Substitutions in an antibody Fv against a Gordonia globin

The target is a globin from Gordonia: MACPVPDDTAVARSLMRYEEAHGDPAPAIYTRFYAAHPDAEELFAGDALIPRRMMSSIFGILIDLADGTLSPGNSTSWVMDHIAYEVTRPMIETMFGVIVDEIRSGLGEQWSPAMESQWAEVIAQWADAALATYDADV

The starting binder is an antibody Fv: VH: EVHLLESGGNLVQPGGSLRLSCAASGFLKFTSILSWVRQAPGKGLEWVSGVELSTGDTDYADAVKGRFTITRDNSKNTLYLQMNSLRAEDTAIYYCAKDRVGSPSPPKGSWGQGTLVTVSS VL: DIQMTQSPSSLSASVGDRVTITCQASQDIYGYLAWYQQKPGKAPELRIYDASNLRTGVPSRFSGSGSGTDFTFTISSLQPEDIATYYCQQQIETPYTFGPGTKVDIK

In silico complex, binder last:
């Protein structure tokens, strides 16, 4: 079974470098997200683990989409299975944006054209699949 | 590249102690759980203990709680399982496994080859 | 703790047959279920994650379905190399319990 390692892709390399410099990106990403959607924080009131589990799943999917071991059509089960807190379409769109913004910002000069290109490609593929799934379920 | 290598399996007497090691590298910590999973001869898989690497949170199966302790050395990327008060029913191949917190992760559940612990008089 | 059961405990089928294994959780695990294949003398290998996701490189004859408490693993056309024991595992909360396994053999 020959599978790429996470640091073989530009997405994986960016996340490795972010982790080395800053640790877990989730707190900073949620800070950006709640600035854009101030009332979203109440959706997770009483359970601090839900946001962390969601973010870990998001990054796992991004890594697997980037290295081709997960297809976009297989990346949307989270939309069906555990978005139960009235998460809206704009919130989903914002989350994809703030994730890229935080990783890019955290790397600064270490952010490369290859990272910009691959992140854009993966996010576009995933967002298209996720929003199609969302629209079909609503 | 994910690398998992168990060591420290041995023959011990009931009531004895043993420490297993798992050298673990090649993955992001903030998305990862490291676990010990065992399989007694001719039996099924049993999750034993694990640690969520982002938080350090640990948990144990009831059968080993109070006798086994999972620890890790972040500087060495090594997971340990200290096994005390060993019993015959602890005889098993012990696997080190990596998965992600709430996430699919090809090539996941990456598993080591296992290390044999035999508890016998 | 979440208890996992599997059915059947063992089966024998001919090459080309459709094989179905079920797994049931004692409480709602949504879609957080993995299926592992273990060949004799080897470590287990992941085949299905999140109940229905087949990783790239795993033969397309494997599939998974279900949500909540009831899950199904299917081999659409059994091949000789599929002789193994198959385990489900819930991955929603620790301890990440396994089902007891289903042994699959060729007649």
């Amino acid at each position: 079974m020959a599978c790429p390692v996470p640091d073989d892709t530009a997405v994986a390399r960016s996340l490795m470098r972010y982790e080395e410099a800053h640790g877990d990106p989730a707190p900073a990403i949620y800070t950006r997200f709640y600035a854009a959607h101030p009332d979203a924080e109440e959706l997770f009131a009483g359970d601090a683990l839900i946001p962390r589990r969601m973010m870990s799943s998001i990054f796992g999917i991004l890594i697997d989409l980037a290295d081709g071991t997960l297809s976009p059509g297989n990346s949307t089960s989270w939309v069906m299975d555990h978005i139960a807190y009235e998460v809206t379409r704009p919130m989903i769109e914002t989350m994809f944006g703030v994730i890229v913004d935080e990783i890019r910002s955290g790397l600064g000069e270490q952010w490369s054209p290859a990272m910009e290109s691959q992140w854009a490609e993966v996010i576009a593929q995933w967002a298209d699949a996720a929003l199609a799934t969302y629209d079909a379920d609503v | 590249e994910v690398h998992l290598l168990e060591s420290g399996g041995n023959l011990v007497q009931p009531g004895g102690s043993l420490r297993l090691s798992c050298a673990a590298s090649g993955f992001l910590k903030f998305t990862s759980i490291l676990s010990w999973v065992r399989q007694a001869p001719g039996k099924g898989l049993e999750w034993v203990s694990g640690v969520e690497l982002s938080t350090g949170d640990t948990d144990y199966a009831d059968a080993v709680k109070g006798r086994f302790t999972i620890t890790r050395d972040n500087s060495k990327n090594t997971l340990y399982l200290q096994m005390n008060s060993l019993r015959a029913e602890d005889t098993a191949i012990y696997y080190c496994a990596k998965d992600r917190v709430g996430s699919p992760s090809p090539p996941k559940g990456s598993w080591g080859q296992g290390t044999l612990v035999t508890v016998s008089s | 703790d979440i208890q996992m059961t599997q059915s059947p405990s063992s089966l024998s089928a001919s090459v080309g047959d459709r094989v179905t294994i079920t797994c049931q959780a004692s409480q709602d695990i949504y879609g957080y279920l993995a299926w592992y294949q273990q060949k004799p003398g080897k470590a287990p290998e992941l085949r299905i994650y999140d109940a229905s996701n087949l990783r790239t490189g795993v033969p397309s004859r494997f599939s998974g379905s279900g949500s909540g408490t009831d899950f199904t693993f299917t081999i659409s056309s059994l091949q000789p190399e599929d002789i193994a024991t198959y385990y489900c595992q819930q991955q929603i909360e620790t301890p990440y319990t396994f089902g007891p396994g289903t042994k699959v053999d060729i007649k």

Numbering runs sequentially along each chain. H: and L: mark the antibody's heavy and light chains, and residues without a prefix belong to the target. Every structure and binding effect here is a computational prediction, with no experimental measurement behind it.

The site is mostly helical. It includes a hydrophobic region around L15, M16, F59 and I63, the acidic residues E19, D24 and D64, and the basic pair R52 and R53. At the start, CDR-H1 lies around E19, CDR-H2 reaches R52, and CDR-H3 runs along the helix from R53 to D64. Each round makes one substitution in the template, meaning the best design so far.

1. How does H:L28E rank against the starting template? Far below it in predicted binding. The leucine in CDR-H1 nestles against L15, M16 and E19. Glutamate keeps M16 and reaches I63 but lets go of the other two, and some outlying contacts in both chains disappear. A negative charge is probably a poor fit among hydrophobic side chains and so near acidic E19. The leucine stays.

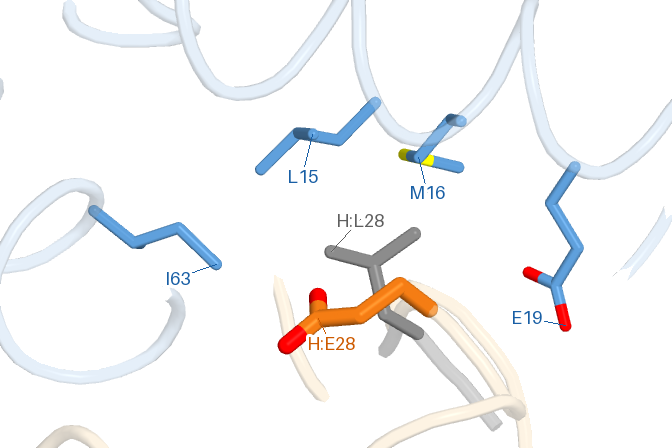
H:L28E near L15, M16, E19 and I63, with the old side chain in gray, the new one in orange and target residues in blue. Each close-up shows one of several predicted models, with close polar atoms joined by dashes; the text counts only contacts that most of the models share.

2. Does H:T31I damage the interface? No, it is predicted to improve binding. The threonine in CDR-H1 only grazes S56 and F59, whereas isoleucine, branched in the same way but larger and nonpolar, settles against S56. The pose shifts too: H:P104 meets I61, while H:R100 eases off G60 and the light chain gives up packing against L70 and N74. The gain may come from the closer local fit, the new pose or both. This variant becomes the template.

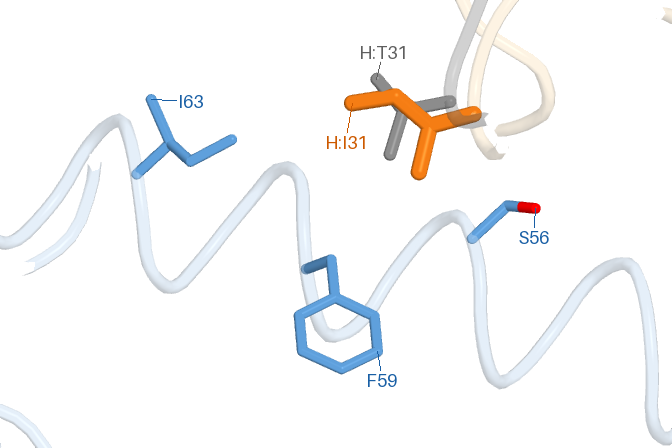
H:T31I with S56, F59 and I63.

3. How does H:S54G bind compared with the template? About as well, by prediction. This CDR-H2 serine makes only glancing contact with D24 and R52, and glycine keeps a trace of the latter. The hydroxyl seems to contribute little in this template, so removing it costs little. With nothing gained, the serine remains.

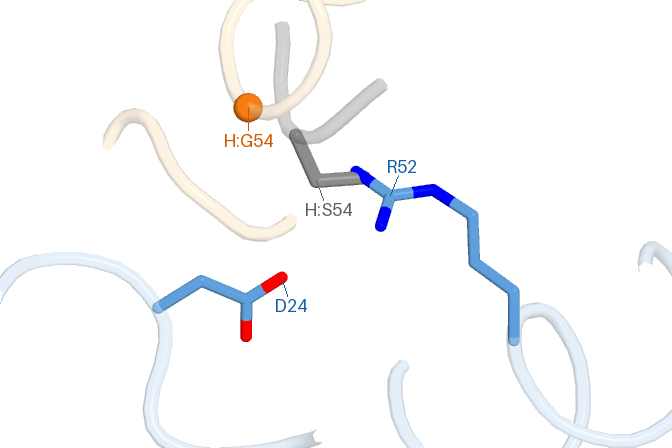
H:S54G with D24 and R52.

4. Is H:E52D a gain, a loss or neutral? A predicted gain. The CDR-H2 glutamate formed a salt bridge with the target's R52 in the starting design, but has no stable contact in the present template. Aspartate, one methylene shorter, restores the bridge. New hydrogen bonds also link the H:F30 backbone to R52, the H:I31 backbone to S56, and H:S54 to D24, although H:T55 loses its packing against R52. Since the charge is unchanged, the shorter reach probably suits this pose better. The template now carries H:T31I and H:E52D.

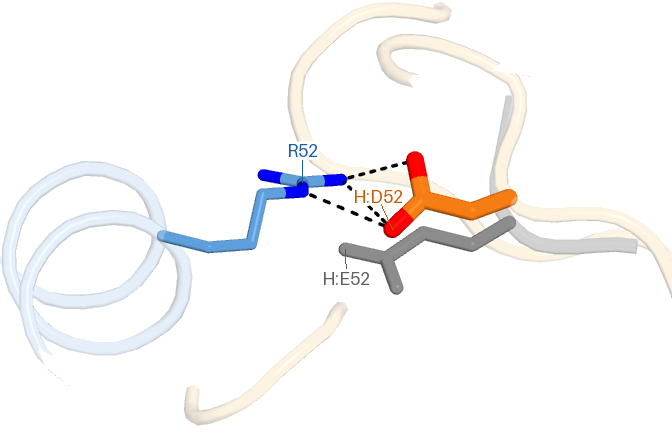
H:E52D with the target's R52.

5. Where does H:F30N rank against the template? Far below it in predicted binding. The CDR-H1 phenylalanine sits among E19, D24, P25 and F59, and its backbone hydrogen-bonds to E19 and R52. The asparagine variant cannot be placed on the target with confidence, so its contacts are unknown. A small polar amide presumably cannot replace the broad ring surface that anchors this loop. The phenylalanine is kept.

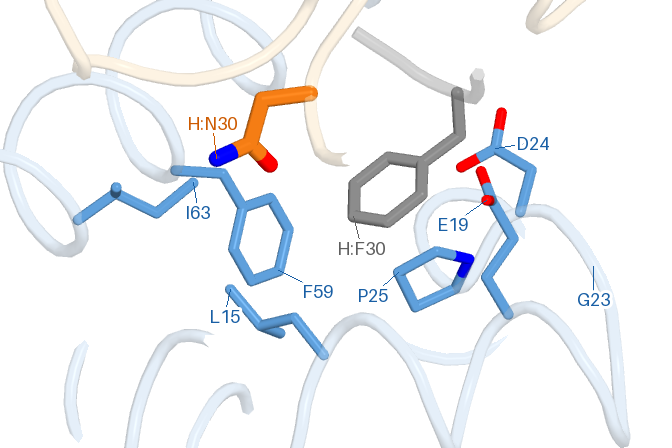
H:F30N laid onto the earlier design's pose, with target residues including E19, D24, P25 and F59.

6. Does H:F27R harm the interface? Yes, predicted binding suffers badly. The phenylalanine only brushes M16 and E19, and arginine actually rests more closely on M16. But the pose moves, H:L28 and H:K29 lose their packing against E19, and the H:F30 backbone loses its bond to R52. New contacts with L15, F59 and S77 evidently do not compensate. The ring may matter mainly for holding CDR-H1 in shape, and it stays.

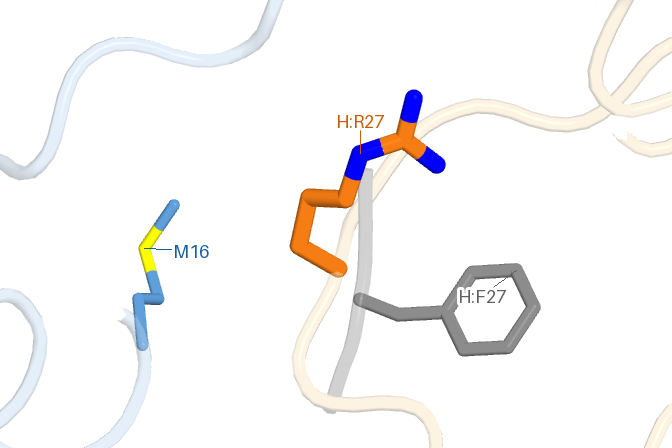
H:F27R with M16.

7. How does H:G102D bind relative to the template? Much more weakly, in the prediction. This CDR-H3 glycine lies just within reach of R53 and S57. Aspartate presses against S57 without forming a salt bridge to R53, and the binder shifts. The L:Q91 backbone gains a bond to R53, but H:I31 loses its bond to S56, H:V101 leaves R52 and H:K29 stops packing against E19. The loop likely needs glycine's small size or backbone freedom here, so the substitution is dropped.

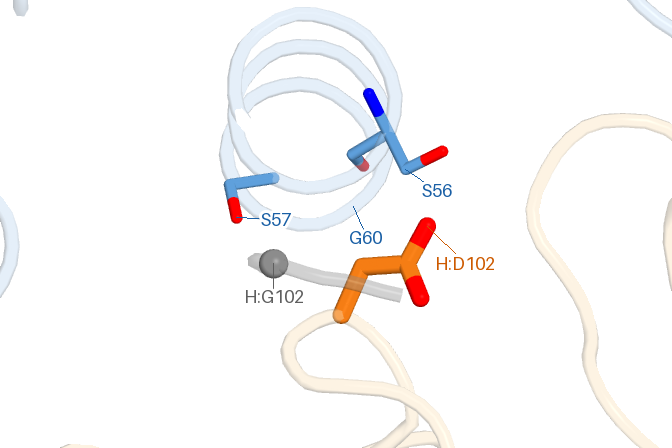
H:G102D with S56, S57 and G60, the old binder laid onto the new pose.

8. Does H:K29R count as a gain, a loss or neutral? Neutral, as modelled. Both lysine and arginine lie against E19 and hydrogen-bond to it through the backbone, so either long, basic side chain appears to serve. The backbone bond from L:I92 to R53 disappears with no evident penalty. The template keeps lysine.

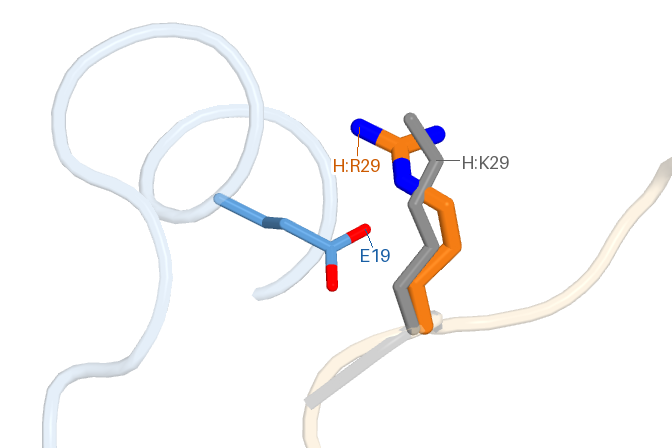
H:K29R with E19.

9. How should H:P104A be ranked against the template? Level with it in predicted binding. The CDR-H3 proline leans on I61, while alanine makes no lasting contact and the pose shifts. That small hydrophobic contact therefore looks dispensable, even though it arrived with the improvement in round 2. The template is unchanged.

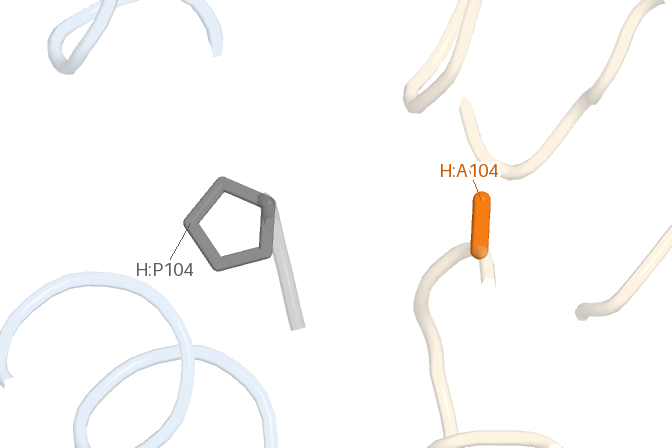
H:P104A, with the old binder laid onto the new pose and no target residue close enough to be drawn.

10. Does L:T56F weaken the interface? No, binding is expected to hold. By now this CDR-L2 threonine only skims T69, and phenylalanine finds no steady partner. A large ring seems to add nothing at an edge where it has no surface to cover. The threonine is retained.

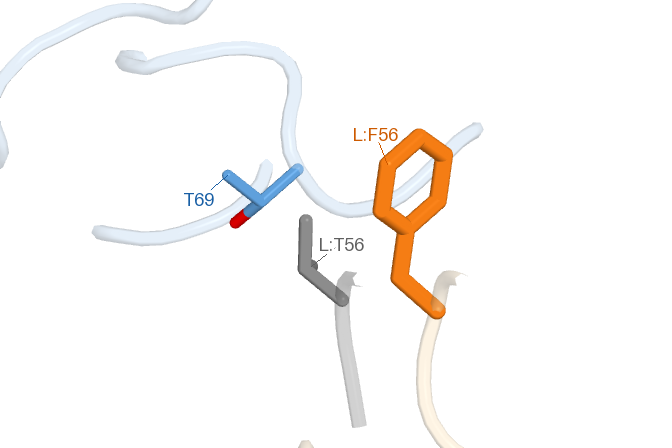
L:T56F with T69.

11. How does H:T55I compare with the template in binding? It is predicted to bind more weakly. The CDR-H2 threonine has marginal contact with R52, while isoleucine lies against it and the pose changes. The added contact does not itself explain the decline, though extra nonpolar bulk may crowd an arginine already engaged by H:D52 and H:F30. The threonine stays.

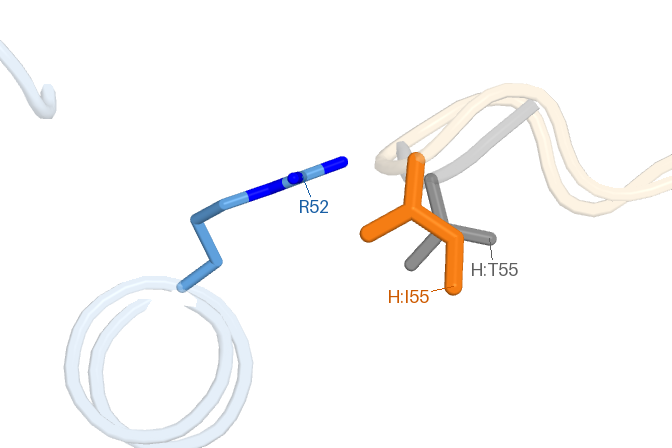
H:T55I with R52, the old binder laid onto the new pose.

12. Is L:I92W a gain, a loss or neutral? It is predicted to be neutral. Both residues hydrogen-bond to R53 through the CDR-L3 backbone, and tryptophan also lays its side chain against that arginine. Aromatic rings often pair well with arginine, but here the extra contact brings no clear benefit. Isoleucine remains in the template.

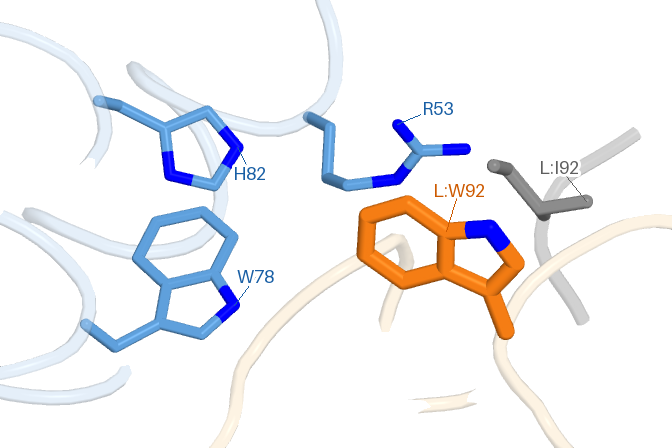
L:I92W with R53, W78 and H82.

13. Where does H:S32N stand against the template? About level in computed binding. Serine and asparagine both make only faint contact with R52, suggesting that this CDR-H1 position can take a slightly larger polar residue without changing the interface. The serine is kept.

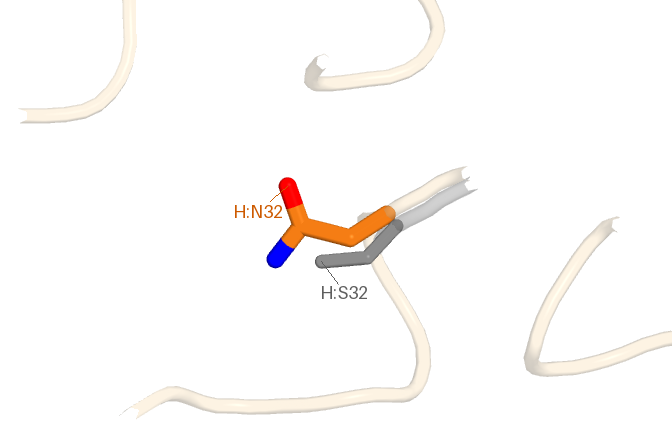
H:S32N, with no target residue close enough to be drawn.

14. Does H:S32M damage the interface? Yes, predicted binding suffers. Methionine reaches R52 no better than serine does, so the contacts leave the result unexplained. Since asparagine is tolerated, the longer, nonpolar side chain may fit poorly within the antibody itself. The substitution is not carried forward.

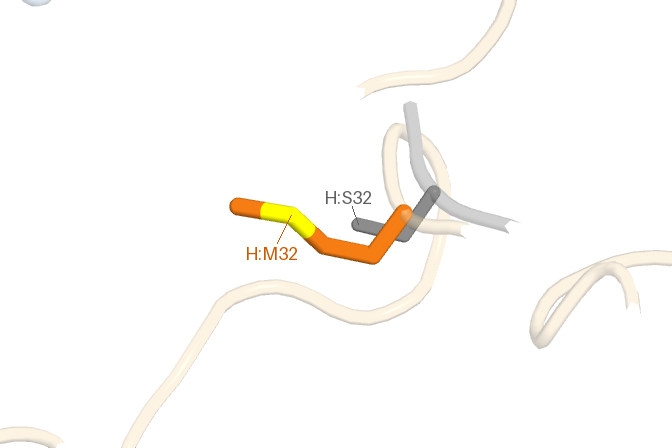
H:S32M, with no target residue close enough to be drawn.

The best design overall is the round 4 template, carrying H:T31I and H:E52D: VH: EVHLLESGGNLVQPGGSLRLSCAASGFLKFISILSWVRQAPGKGLEWVSGVDLSTGDTDYADAVKGRFTITRDNSKNTLYLQMNSLRAEDTAIYYCAKDRVGSPSPPKGSWGQGTLVTVSS VL: DIQMTQSPSSLSASVGDRVTITCQASQDIYGYLAWYQQKPGKAPELRIYDASNLRTGVPSRFSGSGSGTDFTFTISSLQPEDIATYYCQQQIETPYTFGPGTKVDIK

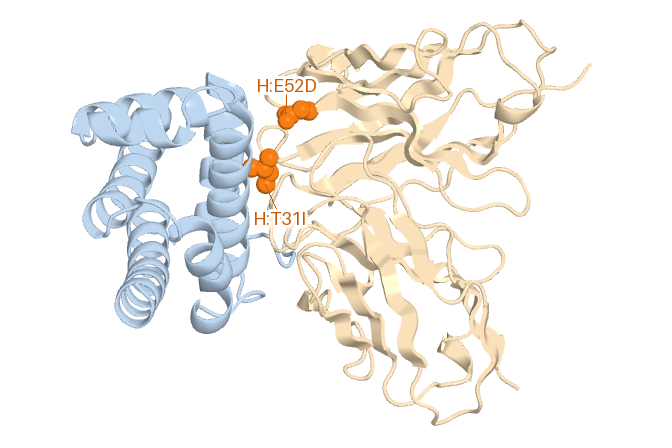
The final complex, with the target in pale blue, the binder in pale orange and the side chains that differ from the start as orange spheres.

This design is predicted to bind far better than the start, though its modelled interface is only moderately certain.

For this target, the predictions favor an interface led by the heavy chain. CDR-H1 wants a hydrophobic H:L28 against L15 and M16, an aromatic H:F30 against P25 and F59, and a branched, nonpolar H:I31 against S56, with H:F27 probably supporting the loop. In CDR-H2, the short acidic H:D52 is the preferred partner for R52. CDR-H3 favors glycine at H:102, and also supplies H:V101 against R52 and R53 and a salt bridge from H:R100 to D64, although neither of those two residues was varied.

The substitutions tried at H:29, H:54, H:104, L:56 and L:92 make little predicted difference, with the caveat that H:S54 was changed before it bonded to D24. The predictions argue against charge at H:27, H:28 or H:102, a small polar residue at H:30, and added nonpolar bulk at H:32 or H:55. They also give little reason to chase an extra contact if it unsettles the hold on E19, R52 and S56.